Biochemist: The target is a DUF4351 domain-containing protein from Alcaligenaceae, possibly just one domain of it: MKQITHPPVQETLQHLQILSADEKLRWAALQHDIAMLDERTALNRATRKGEQQGRQANAVTTFNQLLLRKFGHIPAPIQDRIAAADLTALQQWTLNVLDANRIEEVFDPVS

The starting nanobody, numbered sequentially like the target, is: EVQLVESGGGLVQAGGSLRLSCVASGITMGNGMSAWYRQPPGNERDWVATILLDIIRYADSVKGRFTVSRDNAKNTLYLQMNSLEPEDTATYYCWDQNAAIWGQGTLVTVSS

Structural biologist: All the structures and binding outcomes here are computed, not measured.

Biochemist: The first candidate is Arg57→Tyr in the binder's CDR2, where arginine grazes the target's Leu68 and Gly72. Would it be worth keeping?

Structural biologist: No, predicted binding declines. The candidate has no reliable pose, so its contacts offer no explanation.

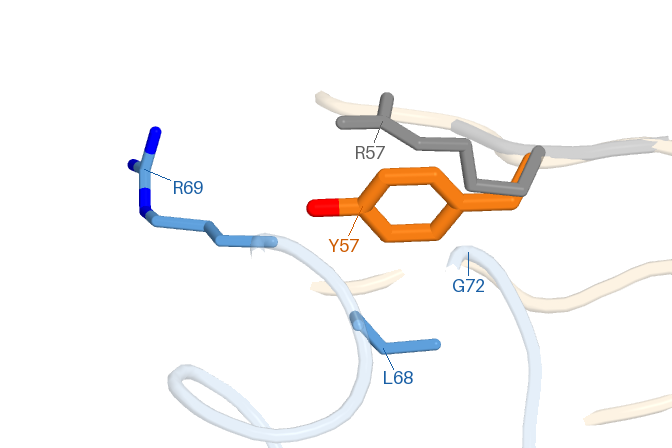
Arg57→Tyr overlaid on the earlier pose near target Leu68, Arg69 and Gly72, with the old side chain gray, the new one orange and target residues blue. Here and below, any dashes link polar atoms that lie close in one sampled model; some don't hold up in repeat predictions, and the text doesn't count them.

Biochemist: The binder's Thr50, also in CDR2, rests against target Leu68. Would Thr50→Val make binding worse or better?

Structural biologist: Worse, by prediction, and the binder cannot be placed with confidence. Valine is nearly the same shape but lacks the hydroxyl, so that polar group may matter.

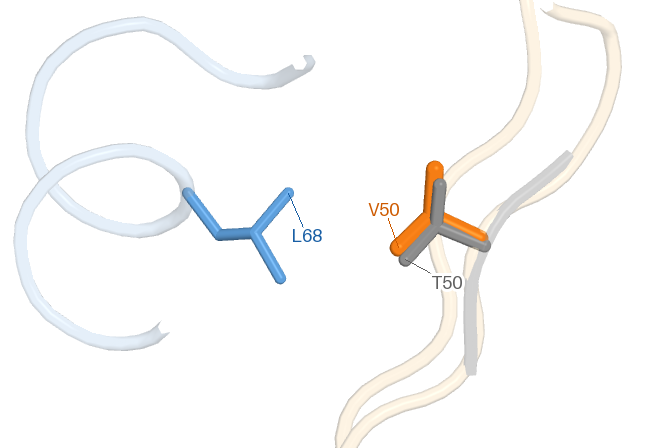
Thr50→Val overlaid on the earlier pose beside target Leu68.

Biochemist: Leu52 in CDR2 lies against the target's Asn64, Gln65 and Leu68. Which way, if any, would Leu52→Tyr move binding?

Structural biologist: Downward, in the model. No dependable pose emerges, though I suspect the ring is too bulky for that stretch of helix.

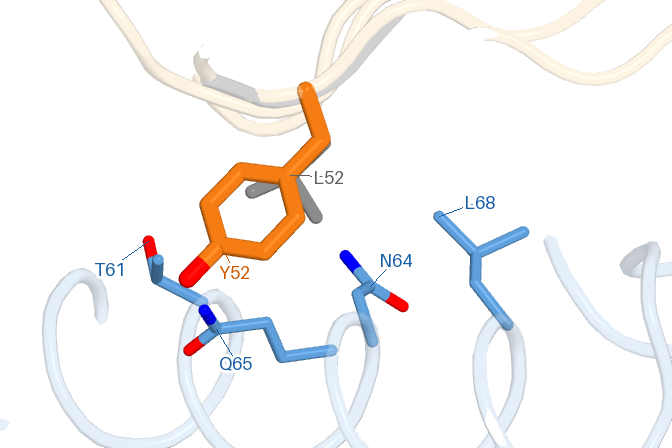
Leu52→Tyr overlaid on the earlier pose near target Thr61, Asn64, Gln65 and Leu68.

Biochemist: Met33 in CDR1 contacts target Asn64. Does Met33→Leu improve binding?

Structural biologist: No, it is predicted to weaken it, and the placement is uncertain. A branched, less flexible side chain may fit here less easily than methionine.

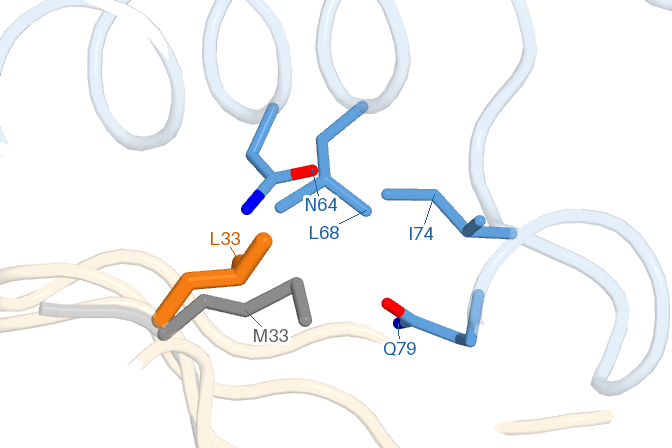
Met33→Leu overlaid on the earlier pose near target Asn64, Leu68, Ile74 and Gln79.

Biochemist: Next door in CDR1, Gly32 only brushes target Thr61. If Gly32→Thr were adopted, would it be worth keeping?

Structural biologist: No, computed binding falls, again without a trustworthy pose. The loop may need glycine's small size or backbone freedom. The starting sequence remains the best design so far.

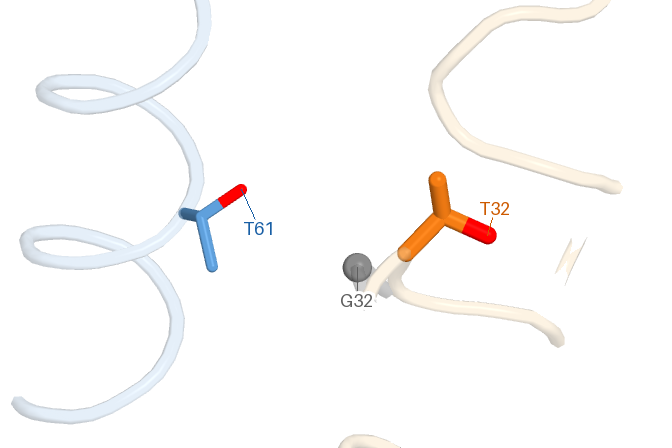
Gly32→Thr beside target Thr61.

Biochemist: Ile55 in CDR2 leans on target Arg69. Hypothetically, would Ile55→Glu be worse for binding or better?

Structural biologist: Far better, according to the prediction, and it becomes the best design so far. Glutamate forms a salt bridge with Arg69, answering a positive charge that isoleucine could only lie against, which probably drives the gain. The binder's Arg57 also settles onto target Leu68 and Gly72, and its Ala100 onto target Ala83.

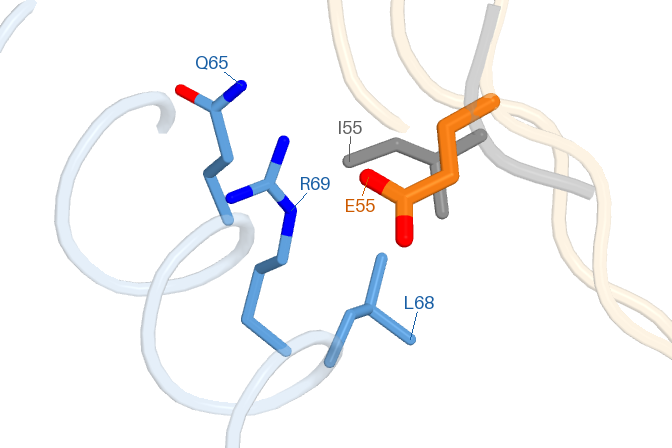
Ile55→Glu with target Gln65, Leu68 and Arg69.

Biochemist: With Glu55 in place, Met33 still touches target Asn64. In what direction would Met33→Gln move binding?

Structural biologist: Upward, as modelled, so we carry it forward. Glutamine keeps the Asn64 contact and adds a hydrogen bond to target Gln79, while the binder's Glu55 gains contact with target Leu68. An unbranched chain with a polar tip seems well suited to these two target amides.

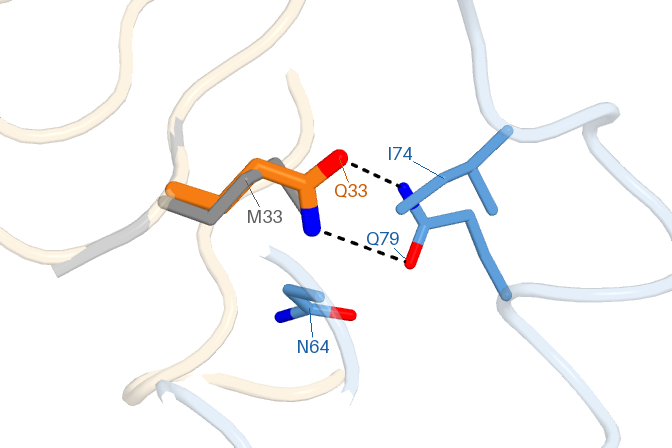
Met33→Gln with target Asn64, Ile74 and Gln79.

Biochemist: On that Gln33/Glu55 design, Leu52 still spans the target's Asn64, Gln65 and Leu68. Does Leu52→Phe improve binding?

Structural biologist: No, predicted binding is much worse. The ring touches target Thr61, Gln65 and Leu68 but leaves Asn64. The binder's Gln33 loses Asn64 too, and its Glu55 and Arg57 come off Leu68. The added bulk appears to lift neighbouring residues away from the helix.

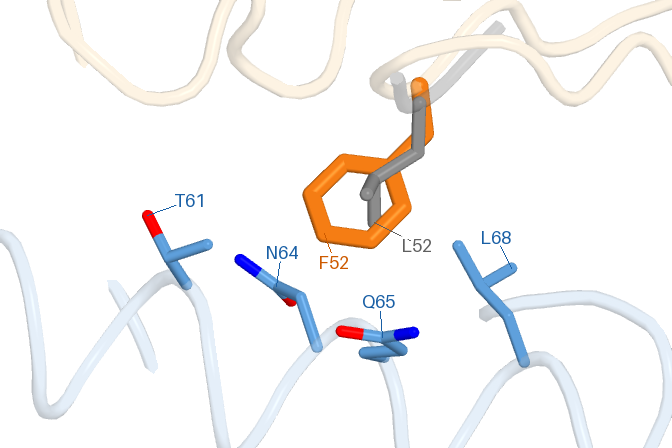
Leu52→Phe with target Thr61, Asn64, Gln65 and Leu68.

Biochemist: The binder's Gln33 touches target Asn64 and hydrogen-bonds to Gln79. Would Gln33→Leu be worth adopting?

Structural biologist: No, the model shows a large decline. Leucine still reaches Asn64 but cannot make the bond to Gln79, and the binder's Glu55 slips off target Leu68. Since leucine also trailed methionine, both its shape and its lack of a polar tip probably count against it.

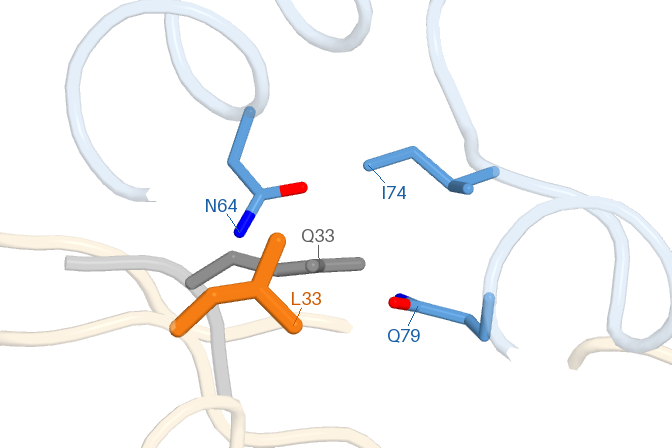
Gln33→Leu with target Asn64, Ile74 and Gln79.

Biochemist: In the best design so far, the binder's Arg57 sits against target Leu68 and Gly72. Would Arg57→Tyr be worse or better in this setting?

Structural biologist: Better, in the prediction, and it joins Gln33 and Glu55 in the best design so far. Tyrosine contacts Leu68 but not Gly72. The binder's Glu55 trades its Leu68 contact for a hydrogen bond to target Gln65, and its Ala100 eases off target Ala83. The same change hurt the starting design, so perhaps the ring pays off only once the other changes anchor the binder.

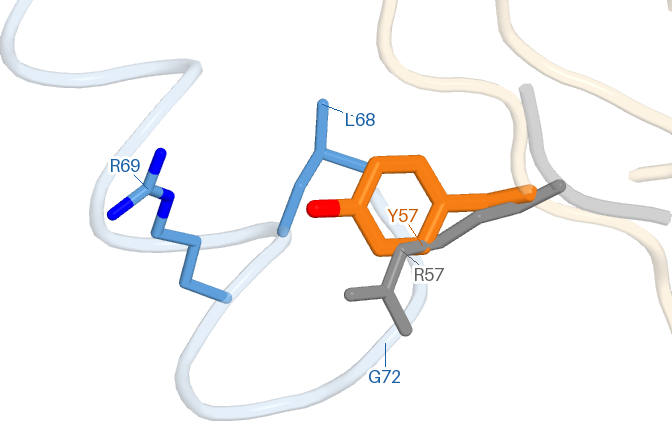
Arg57→Tyr with target Leu68, Arg69 and Gly72.

Biochemist: The binder's Glu55 now has both that bond to target Gln65 and the salt bridge to Arg69. Which way would Glu55→Gln move binding?

Structural biologist: Downward, by the computation. Glutamine holds no lasting contact with the target. It has glutamate's length without its charge, which suggests the charge is what secures this side chain.

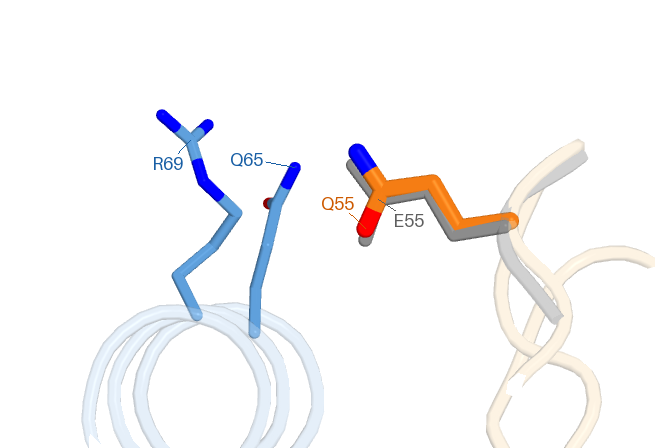
Glu55→Gln with target Gln65 and Arg69.

Biochemist: The binder's Tyr57 lies on target Leu68. Does Tyr57→Thr improve binding?

Structural biologist: No, it is expected to make binding far worse, and no convincing pose remains. Threonine may be too short to cover Leu68, which both arginine and tyrosine can reach.

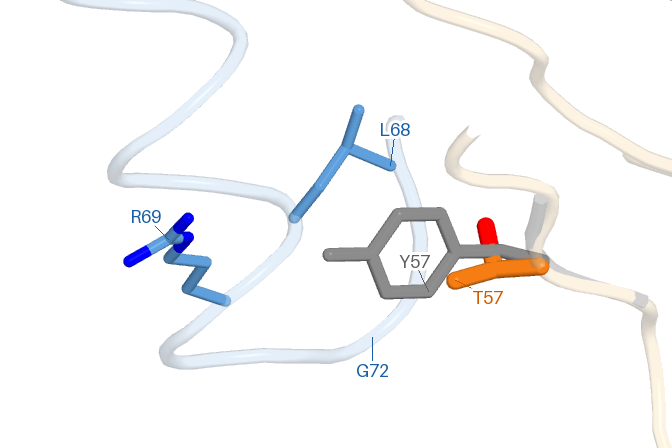
Tyr57→Thr overlaid on the earlier pose near target Leu68, Arg69 and Gly72.

Biochemist: Leu52 keeps its contacts with target Asn64, Gln65 and Leu68. If Leu52→Tyr were made in the best design so far, would we keep it?

Structural biologist: No, predicted binding drops sharply. Tyrosine touches target Thr61 and Gln65, abandoning Asn64 and Leu68. The binder's Gln33 gains a hydrogen bond to target Asn64 and its Trp47 meets Leu68, but its Gln33 and Trp95 both lose their bonds to target Gln79, and Trp95 leaves Ala83. As with phenylalanine, the ring seems to unsettle the wider interface.

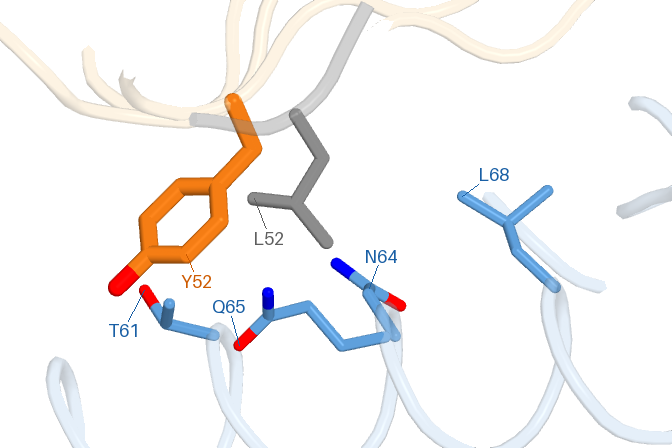
Leu52→Tyr with target Thr61, Asn64, Gln65 and Leu68.

Biochemist: Back to the binder's Glu55, paired with target Gln65 and Arg69. Would Glu55→Asp be worse or better?

Structural biologist: Worse, the model says. Aspartate keeps the charge but makes no stable contact with the target. Being one carbon shorter, it probably falls short of both partners.

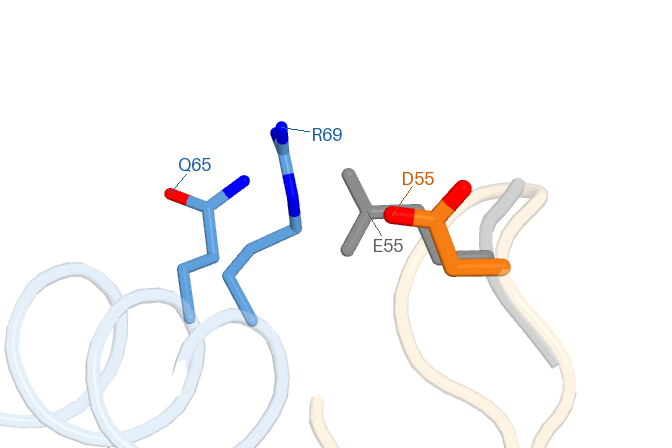
Glu55→Asp with target Gln65 and Arg69.

Biochemist: And in what direction would Glu55→Leu, replacing that same hydrogen bond and salt bridge, move binding?

Structural biologist: Steeply downward, in the prediction. Leucine lies against target Gln65 and Arg69 but can form neither interaction. As with the original isoleucine, a hydrocarbon seems a poor partner for these polar residues.

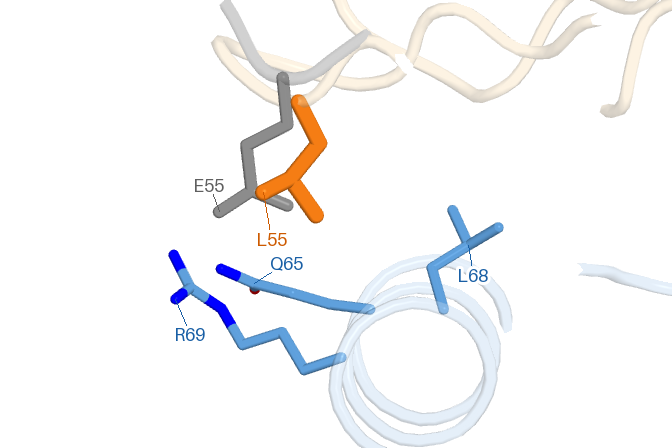
Glu55→Leu with target Gln65, Leu68 and Arg69.

Biochemist: In CDR3, Ala100 just skims target Ala83. Does Ala100→Leu improve binding?

Structural biologist: No, computed binding gets worse. Leucine does make fuller contact with Ala83, so the contacts do not account for the decline.

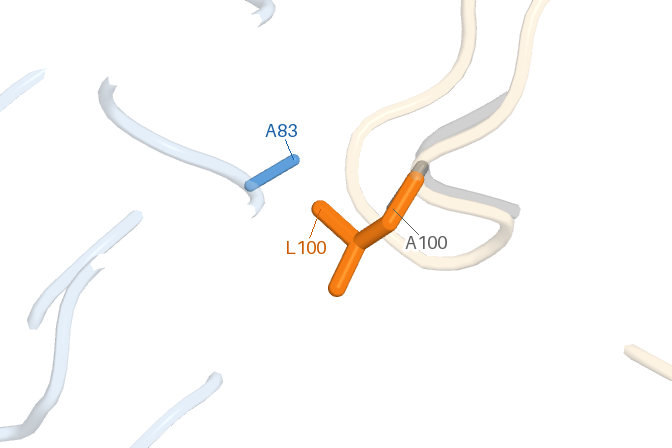
Ala100→Leu beside target Ala83.

Biochemist: Trp95, also in CDR3, covers target Gln79 and Ala83 and hydrogen-bonds to Gln79. Would Trp95→Thr be worth keeping?

Structural biologist: No, modelled binding declines. Threonine has no persistent target contact. The binder's Tyr37 loses its hydrogen bond to target Gln79, its Gln97 loses one to Asn64, and its Leu52 leaves Leu68. New contacts, from binder Trp47 to target Leu68 and from binder Leu52 and Leu53 to target Thr61, do not compensate. The large indole probably helps set how the whole binder sits.

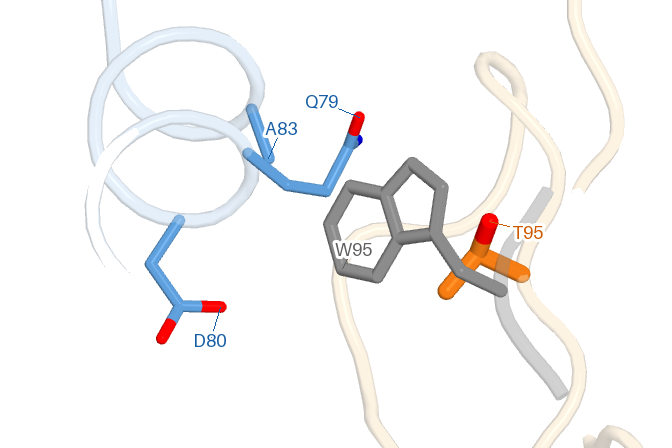
Trp95→Thr with target Gln79, Asp80 and Ala83.

Biochemist: Would Leu52→Arg, at the binder position facing target Asn64, Gln65 and Leu68, make binding worse or better?

Structural biologist: Much worse, by prediction, with no credible pose. A long, charged side chain likely fits badly where leucine nestles against the helix, consistent with the trouble both larger rings have there.

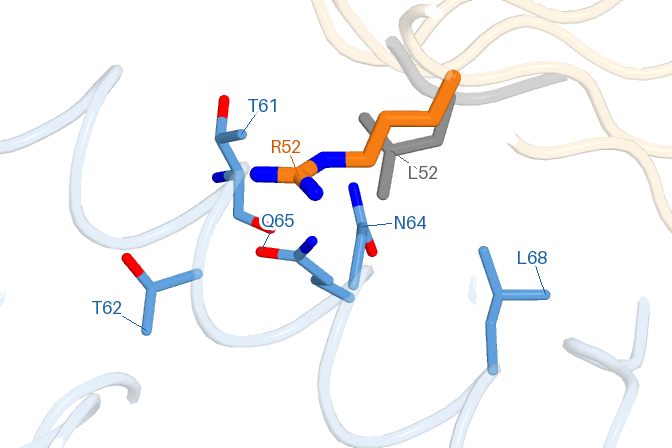
Leu52→Arg overlaid on the earlier pose near target Thr61, Asn64, Gln65 and Leu68.

Biochemist: The binder's Thr50 still touches target Leu68. Which way would Thr50→Leu move binding?

Structural biologist: Far downward, as computed, and the binder's position is unresolved. Both valine and leucine remove the hydroxyl, and leucine adds bulk, so I infer that this site prefers something small and polar.

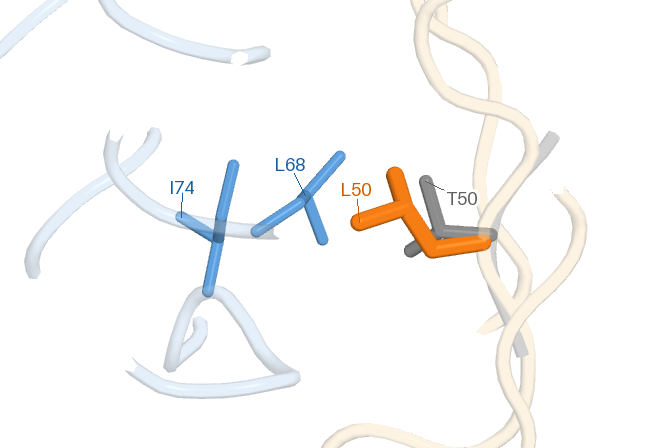
Thr50→Leu overlaid on the earlier pose near target Leu68 and Ile74.

Biochemist: Which design comes out best overall?

Structural biologist: The one carrying Met33→Gln/Ile55→Glu/Arg57→Tyr. It is predicted to bind far better than the start, with moderate confidence in the modelled interface. Its sequence is: EVQLVESGGGLVQAGGSLRLSCVASGITMGNGQSAWYRQPPGNERDWVATILLDEIYYADSVKGRFTVSRDNAKNTLYLQMNSLEPEDTATYYCWDQNAAIWGQGTLVTVSS

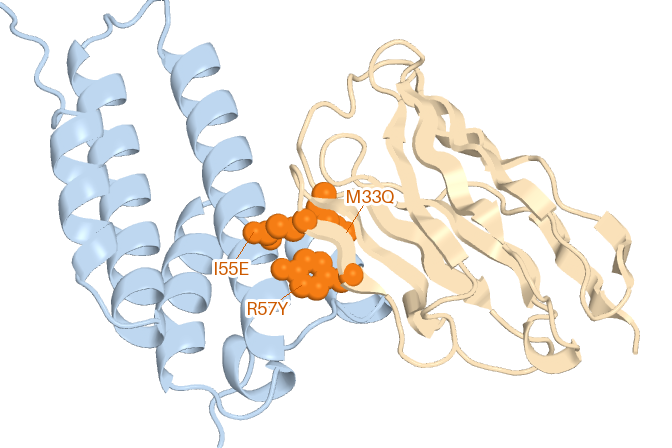
The whole final complex, with the target pale blue, the binder pale orange and the side chains that differ from the start shown as orange spheres.

Biochemist: So what does this target want from a binder?

Structural biologist: The predictions favor glutamate at binder position 55, with both the charge and the reach to engage target Arg69 and Gln65. Around target Leu68, they favor a small threonine at 50, leucine at 52 and tyrosine at 57, though that tyrosine helps only in the design already carrying Gln33 and Glu55. Target Gln79 is a hub for hydrogen bonds, served by the binder's Gln33, Tyr37 and Trp95.

Other binder contacts persist but go untested. Gln97 hydrogen-bonds to target Thr61 and Asn64. In the framework, Tyr37 bonds to the backbone of target Ile74, Trp102 bonds to Asp80, both join Arg45 against Ala76, and Trp47 meets His73.

In the binder, the predictions argue against rings or arginine at 52, valine or leucine at 50, leucine at 33, and a neutral or shorter side chain at 55. They also disfavor shrinking Tyr57 or Trp95 to threonine, and enlarging Gly32 to threonine or Ala100 to leucine. Overall, they favor matching the target's polar groups with partners of suitable length over simply adding hydrophobic bulk.